# Fitting a minibinder to ribosomal protein bL9

A tyrosine sits on a strand of large ribosomal subunit protein bL9 from Actinomycetota, offering both an aromatic ring and a hydroxyl group. Beside it, the target's helices present a mix of hydrophobic and charged side chains. Here we compare variants of an 87-residue minibinder, two helices joined by a loop, against this surface.

The target sequence: MKVILASDVDKLGQRGEVVTVADGYARNYLVPKGLALMTSKGSLRQAEQMRRAREQQERRRKSEAAAKVSLLGSQAVYISARAGEGGRLFGSVTKADVARAIEEQIGEAIDRQHVRLDDPIRSLGVHSVEIHLHEEVNALVNVEVIAYEGD

The starting binder: SAADERYIREVEKATEAYIADAERATEEYFELRDERVEFNRRKGFSKAIAQRIVYNKFVRMQKARFVRWMITLEEIAERYQVWKAAE

Predicted starting complex, target first:
């Protein structure tokens, strides 16, 4: 039986897709739960319209993320830190520190979980840090760690 | 045509909003610049770097406004094709 998904359903499809499922699954679970609609000529046309709208929204989100990559990569993000001889930090620079500096200096709110930093930064200098913005869109941000000027 | 008039009206509205927002941001930058430089000085940055941080953020935000305006115009142009075809 072909049905039109009214919601995203894991391992089955996205809202607006027409999928073929077992008759009992459609009639006894998907349709009563509001997760799918029975097919008709009008319902198939509506499903195609919903699918096209979803695709347009996703293209827009990807385009907006690409614009953010350009803005994030155009200038350095600065972090001041206390360091000893040889440029080794007394502490470290974490994902949270990077995310906060990006928001303060660039104006983009970034979840620290999207900052790809396997180990905290422990030295002065320029570090290229990857930021996850979208499923297939990542940015590289130059994080410049400079010696704290404690006057 | 009705589609043409709607297109012009929507472009003018988007453009006026962009200009107003960009001008307001410029006024705010000059009004708050010294305070924002001092904030960065207290975080341990030199005066030169603190000034660079404050200026760079302003420039970046203005570029972001310009990019959003261009995207909005592209969206209006796409809707115009639909309106025009419906005539």
């Amino acid at each position: 039986m072909k049905v039109i998904l009214a919601s995203d359903v894991d391992k089955l499809g996205q809202r607006g897709e027409v999928v073929t499922v077992a008759d009992g699954y459609a009639r006894n679970y998907l349709v009563p739960k509001g997760l799918a609609l029975m097919t008709s000529k009008g319902s198939l046309r509506q499903a195609e319209q919903m699918r096209r709208a979803r695709e347009q929204q996703e293209r827009r989100r990807k385009s907006e993320a690409a614009a953010k990559v350009s803005l994030l990569g155009s200038q350095a993000v600065y972090i001041s830190a206390r360091a000893g001889e040889g440029g080794r930090l007394f502490g470290s620079v974490t994902k949270a520190d990077v995310a906060r500096a990006i928001e303060e200096q660039i104006g983009e709110a970034i979840d620290r979980q999207h900052v790809r930093l396997d180990d905290p930064i422990r030295s002065l200098g320029v570090h290229s840090v990857e930021i996850h913005l979208h499923e297939e869109v990542n940015a590289l941000v130059n994080v410049e760690v400079i010696a704290y000027e404690g006057d | 045509s009705a589609a043409d008039e709607r297109y012009i009206r929507e472009v003018e509205k988007a453009t006026e909003a962009y200009i107003a927002d960009a001008e307001r941001a410029t006024e705010e930058y000059f009004e708050l610049r010294d305070e924002r430089v001092e904030f960065n000085r207290r975080k341990g940055f030199s005066k030169a770097i603190a000034q660079r941080i404050v200026y760079n953020k302003f420039v970046r935000m203005q570029k972001a406004r310009f990019v959003r305006w261009m995207i909005t115009l592209e969206e209006i142009a796409e809707r115009y094709q639909v309106w025009k075809a419906a005539e």

All the structures and binding outcomes here come from computation, and none has been measured. Each design makes one or more swaps in the baseline, the best design so far, and those swaps carry forward only if it ranks higher.

## Around the target's Y78

The binder's R52 lies against the target's Y78 and hydrogen-bonds to it. Is predicted binding gained or reduced with R52K? Neither; it's about the same. Lysine keeps the packing without the hydrogen bond, and binder E78 loses its bond to target Q56, so neither bond seems essential.

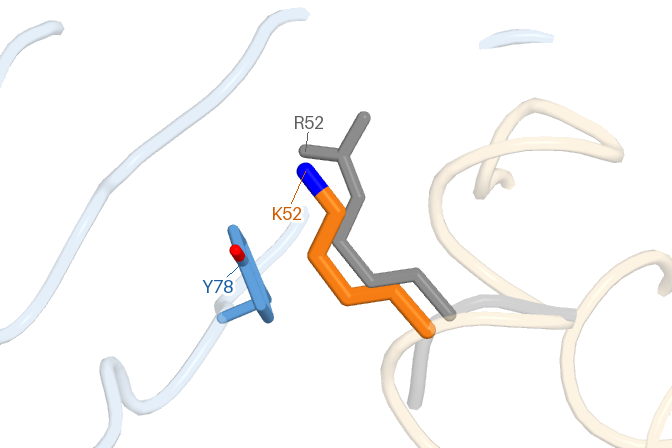
R52K beside target Y78, with the old side chain gray, the new one orange and the target's residues blue. Here and below, any dashes link polar atoms that lie close in one sampled model; a bond that most other predictions lack is treated as absent in the text.

Binder R42 grazes target Y148, G44 shares a backbone hydrogen bond with target E149, and N56 and K63 rest on the target's Q75 and L71, respectively. Is R42G/G44L/N56T/K63R expected to bind worse? Yes, far worse. The variant has no reliable bound structure, so the contacts cannot tell us which swap is responsible.

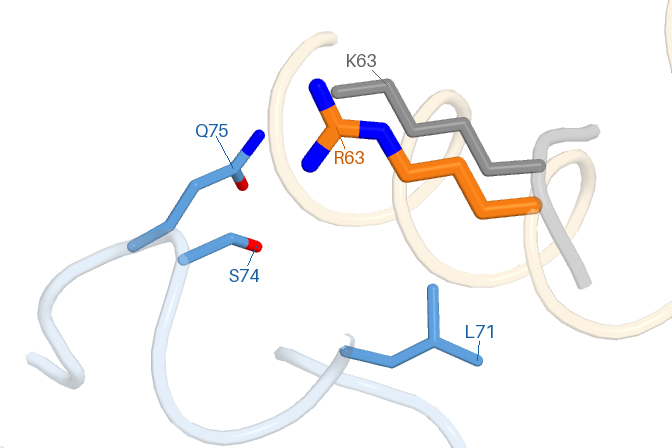
K63R, overlaid on the baseline's pose, with target L71, S74 and Q75.

In the binder's loop, F45 nestles among the target's Y78, I79, S80 and I146. Which way does predicted binding move with F45Y? Sharply downward, leaving the binder's placement uncertain. Tyrosine adds only a hydroxyl, which suggests that this largely hydrophobic spot lacks either the room or a partner for a polar tip.

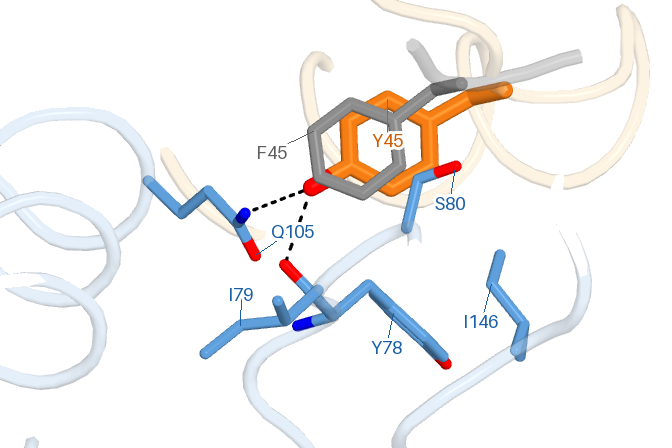
F45Y among target Y78, I79, S80 and I146.

On the binder's second helix, I53 presses against target Y78 and Q105. Say we make I53T: gain, loss or no real change? A large predicted loss, with no dependable pose. Threonine is branched like isoleucine but smaller and more polar, so it probably covers the target's ring less well and costs more to bury.

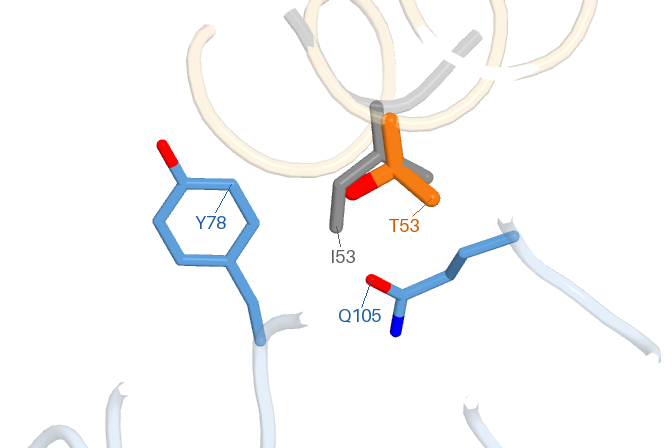
I53T, overlaid on the baseline's pose, with target Y78 and Q105.

Binder K43 has a backbone hydrogen bond with target S80 and a salt bridge to target E104. Binder I49 touches the target's Y78 and I146, binder R52 bonds to that same tyrosine, and binder E75 pairs with target R60. Is binding gained or reduced with K43R/I49F/R52A/E75D? Greatly reduced, the prediction says. No convincing complex emerges, and with changes spread across the interface, the cause stays open.

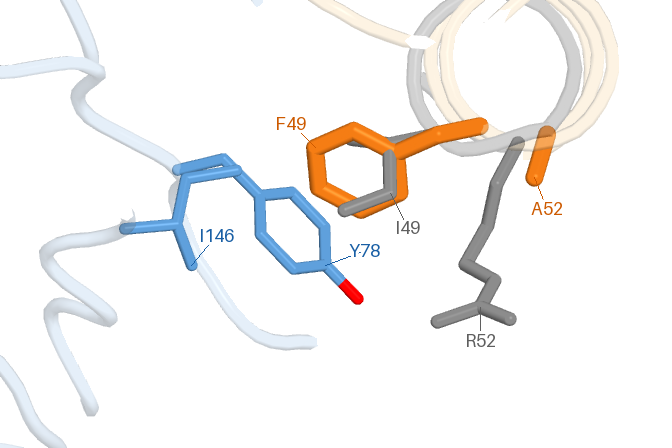
I49F and R52A, overlaid on the baseline's pose, with target Y78 and I146.

## The salt bridges and the patch around target L71

Binder E75 leans on target R60 and forms a salt bridge with it. Is E75Q predicted to bind worse? No, about equally. The neutral glutamine only brushes the arginine, so this charge pair appears to add little, as is common when water competes for both partners.

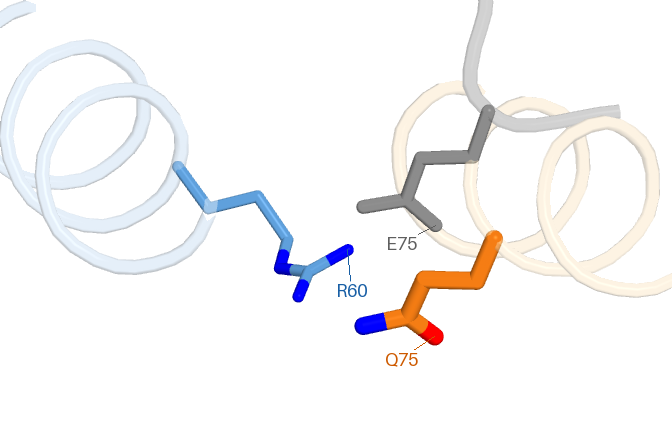
E75Q next to target R60.

The binder's own R60 hydrogen-bonds to the backbone of target L71 and lies against target Q75 and I106. In which direction does R60Y take predicted binding? Steeply upward, and this design becomes the baseline.

The tyrosine contacts the target's L71, L72, Q75 and I106 and hydrogen-bonds to its E108. An uncharged ring probably suits this hydrophobic patch better than arginine, whose charge is costly to take out of water. The gain comes even though binder K43 and E78 lose their hydrogen bonds and N56 eases away from target Q75.

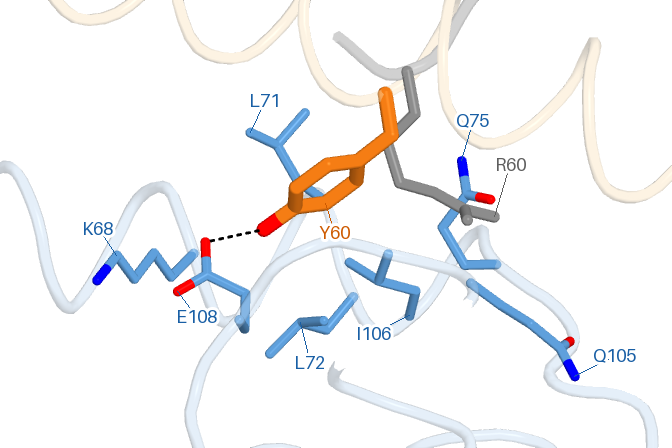
R60Y among target L71, L72, Q75, I106 and E108.

Binder Y60 now covers that patch and bonds to target E108. Suppose we put in Y60L: gain, loss or no real change? No real change is predicted, so tyrosine stays.

Leucine still meets target L71, Q75 and I106, but not L72 or E108. Binder K43 and N56 pick up hydrogen bonds, while K57, K63 and V67 shed some packing. Hydrophobic contact may matter more here than the tyrosine's hydrogen bond, though these shifts blur the comparison.

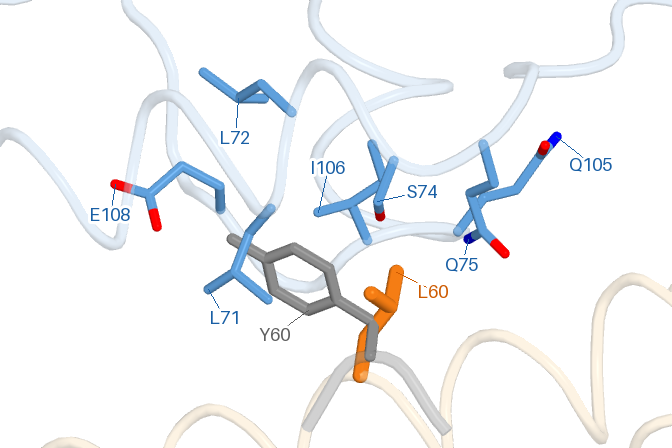
Y60L with target L71, L72, Q75, I106 and E108.

In this baseline, binder K43 retains its salt bridge to target E104. Is modelled binding gained or reduced with K43Q? Neither; it's essentially unchanged. Glutamine gives up the bridge and only skims target S80 and Y148, suggesting another dispensable charge pair.

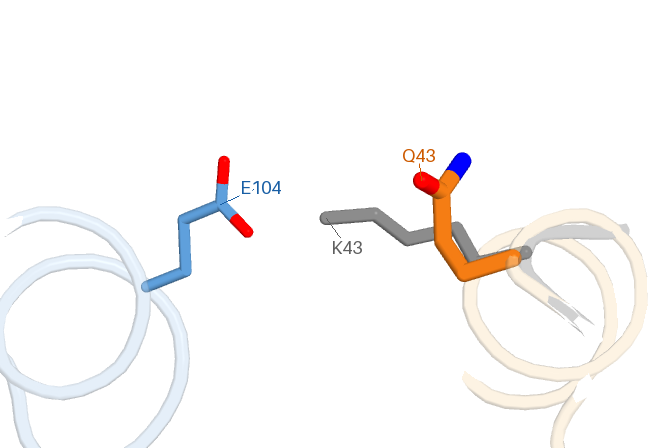
K43Q near target E104.

## Along the binder's second helix and back to the loop

Binder E31 has no lasting contact with the target, while N56, M61 and R79 just reach the target's Q75, I106 and Q56, respectively. Is E31R/N56Q/M61Q/R79N going to bind worse? No, it is predicted to bind better, and all four swaps enter the baseline.

Binder N79 now hydrogen-bonds to target Q56, as does its neighbour E78. Binder Q56 lightly touches target Q75, A76 and Y78, binder Q61 grazes target I106 and G107, and R31 still has no steady partner. The added hydrogen bonds could explain the gain, but no single swap can take the credit.

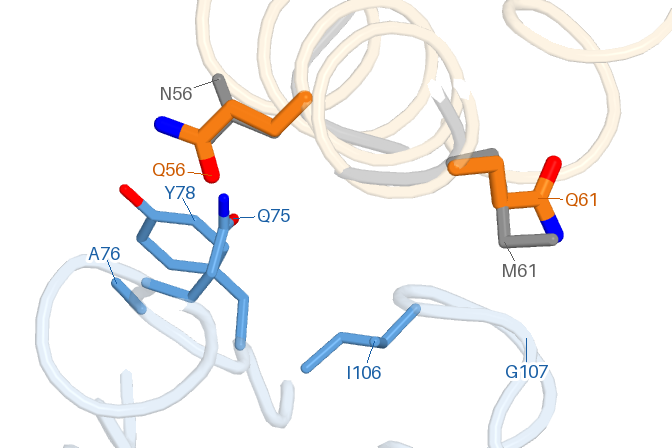
N56Q and M61Q with target Q75, A76, Y78, I106 and G107.

The binder's small A64 scarcely reaches target L71. Which way does computed binding go with A64M? Upward, making this the new baseline. Methionine lies across the target's A67, K68 and L71, and its long, flexible side chain likely fills space that alanine leaves empty. The design improves despite binder R68 coming close to the like-charged target K68.

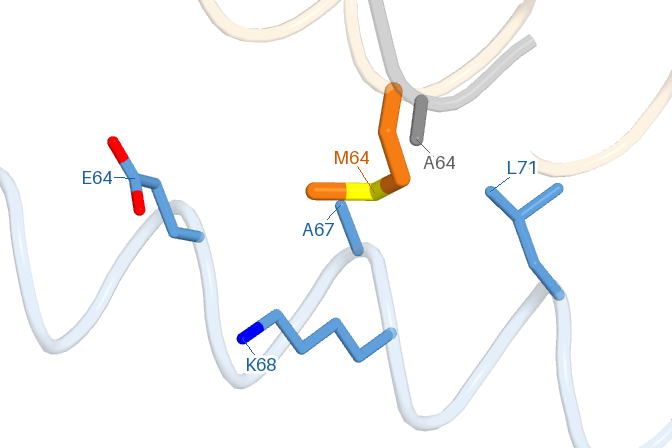
A64M against target E64, A67, K68 and L71.

Binder F45 sits against the target's strands, Y60 and M64 share target L71, and V82 rests on target R52. Say we build F45H/Y60R/M64A/V82M: gain, loss or no real change? A heavy predicted loss, without a trustworthy pose. The design reverses two favorable swaps and makes position 45 more polar, so several changes may contribute.

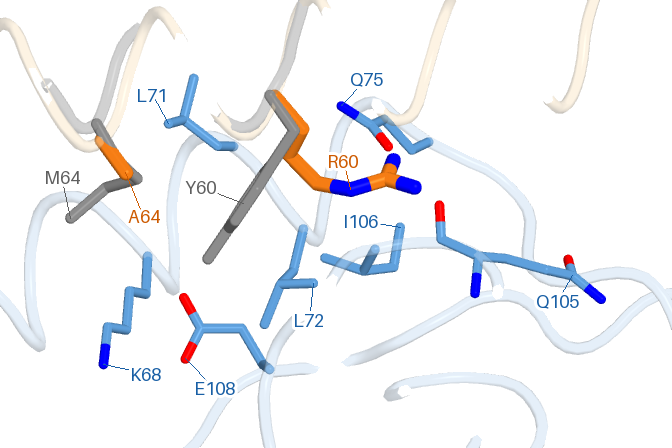
Y60R and M64A, overlaid on the baseline's pose, with target K68, L71, L72, I106 and E108.

Binder K43 bonds to target S80 and E104, F45 and I53 both touch target Y78, and I71 lies on target R60, S63 and E64. Is predicted binding gained or reduced with K43R/F45H/I53E/I71V? Reduced, by a wide margin. The bound arrangement is uncertain, but polar replacements at 45 and 53 are plausible causes, given how F45Y and I53T fare alone.

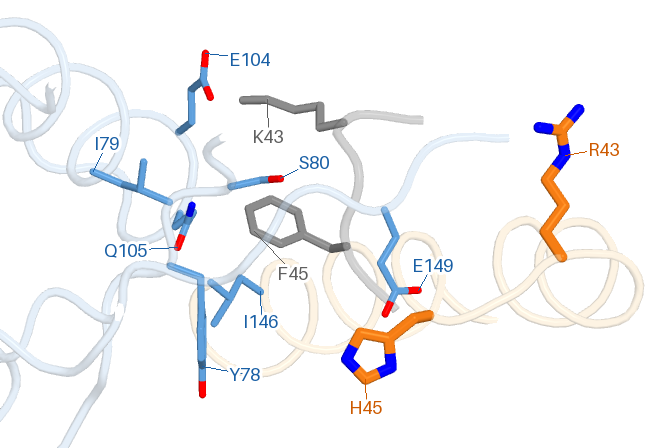
F45H and K43R, overlaid on the baseline's pose, with target Y78, I79, S80, E104 and I146.

## The strand surface and its neighbouring helices

Binder I49 spans target Y78 and I146. Is I49M expected to bind worse? No, about equally. Methionine reaches the same partners, apparently serving as an equivalent hydrophobic cover. Elsewhere, binder F39 settles against target E104 and Y60 loses its packing with target Q75.

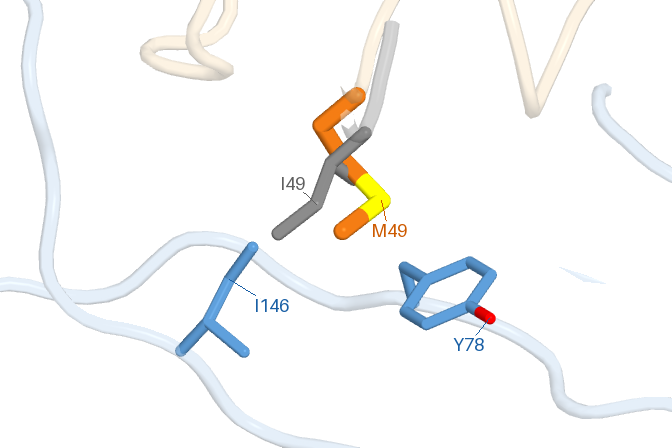
I49M beside target Y78 and I146.

In the baseline, F39 on the binder's first helix makes no consistent target contact. In which direction does F39W shift predicted binding? Neither way, to any real degree. The larger ring reaches target E104, but resting against a charged side chain probably buries little useful hydrophobic surface.

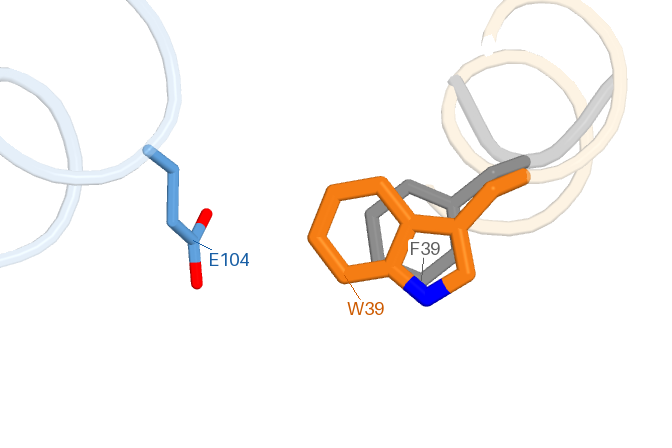
F39W next to target E104.

Binder R42 brushes target Y148, Y60 and K63 sit on the target's L71 patch, and I71 meets target R60, S63 and E64. Suppose we introduce R42V/Y60H/K63R/I71W: gain, loss or no real change? A predicted loss.

V42 has no steady contact, and R63 stays on target L71. H60 hydrogen-bonds to target Q75 and E108 but misses L72, W71 lacks the contact with target E64, and binder M64 slips off target A67. Poorer packing may outweigh the added hydrogen bond, though the swaps' effects cannot be separated.

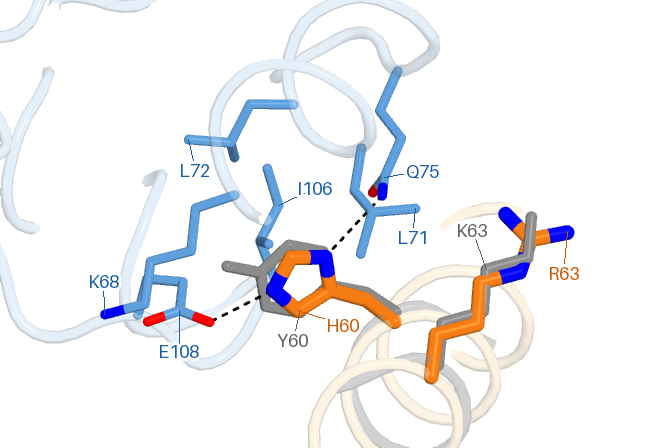
Y60H and K63R with target L71, L72, Q75, I106 and E108.

Binder I49 still lies over target Y78 and I146. Is modelled binding gained or reduced with I49F alone? Neither; it holds about level. The ring keeps both partners, while binder Y60 loses its packing with target Q75 and K43 nears the like-charged target R100. Position 49 seems to accept varied hydrophobic shapes, so this swap alone is unlikely to explain the earlier combined loss, although that design had a different baseline.

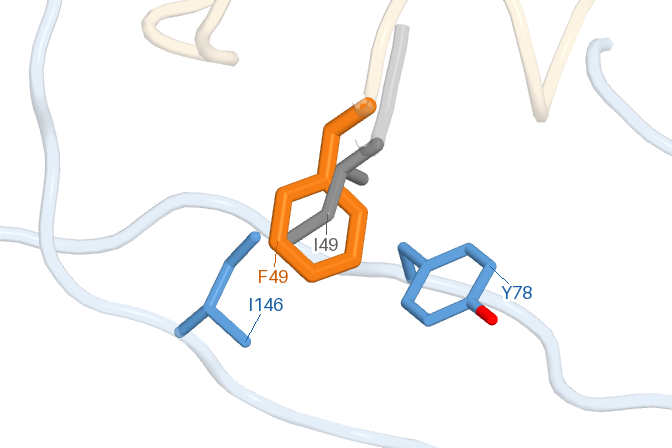
I49F beside target Y78 and I146.

## The two ends of the interface

Near the binder's C-terminus, V82 leans on target R52. Is V82A predicted to bind worse? No, about equally. Alanine hardly reaches the arginine, which suggests that this outlying contact contributes little.

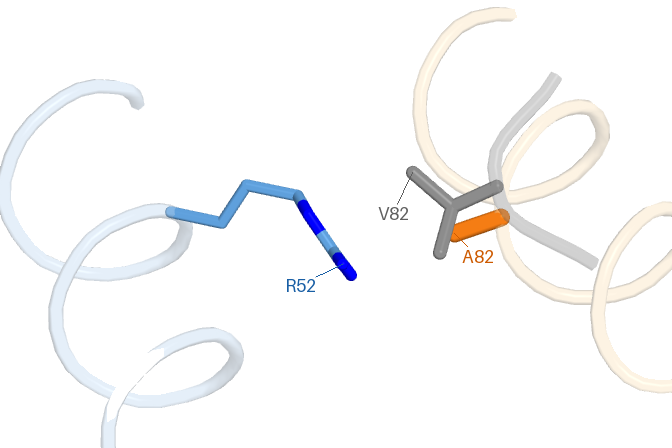
V82A near target R52.

In the binder's loop, G44 makes only glancing contact with target S80, A147, Y148 and E149. Which way does predicted binding move with G44Y? It stays about where it is, and so glycine remains. The tyrosine rests against target Y148, so there seems to be room for a large side chain here, but little reward.

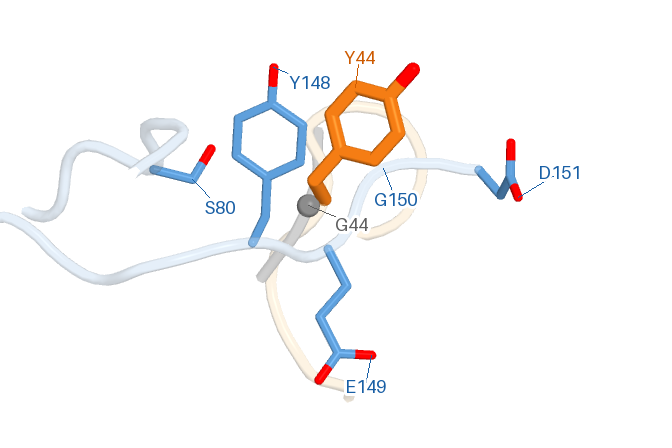
G44Y with target S80, Y148 and E149.

## What this target wants from a binder

The best design overall is the one completed by A64M. It carries E31R/N56Q/R60Y/M61Q/A64M/R79N, has a confidently modelled interface and is predicted to bind far better than the start.

Its sequence: SAADERYIREVEKATEAYIADAERATEEYFRLRDERVEFNRRKGFSKAIAQRIVYQKFVYQQKMRFVRWMITLEEIAENYQVWKAAE

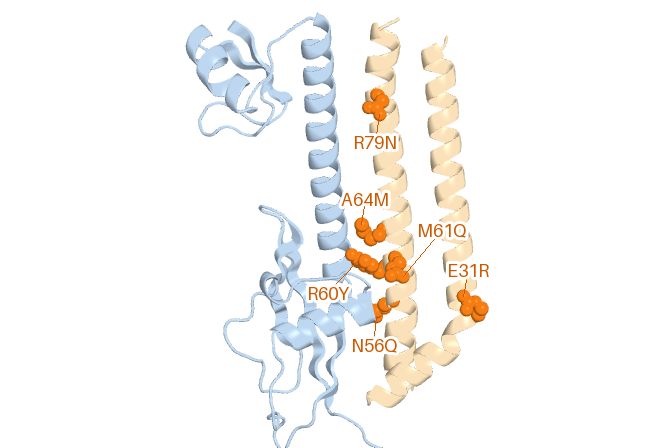
The final complex, with the target pale blue, the binder pale orange and side chains that differ from the start as orange spheres.

The predictions favor hydrophobic cover on two parts of the target. Around target Y78, they favor phenylalanine at binder position 45 and isoleucine at 53, while 49 accepts isoleucine, methionine or phenylalanine. Around target L71, they prefer tyrosine or leucine to arginine at binder position 60, and methionine to alanine at 64.

Polar contacts look more negotiable. The salt bridges from binder K43 and E75 and the hydrogen bond from binder R52 can each go with little predicted cost. Bonds from binder E78 and N79 to target Q56 may help, though that evidence comes from combined swaps. Extra bulk at binder positions 39 and 44 brings no clear gain.

The changes to avoid, by these predictions, are more polar side chains at binder positions 45 and 53, even a single added hydroxyl on F45, and a return to arginine at 60 or alanine at 64.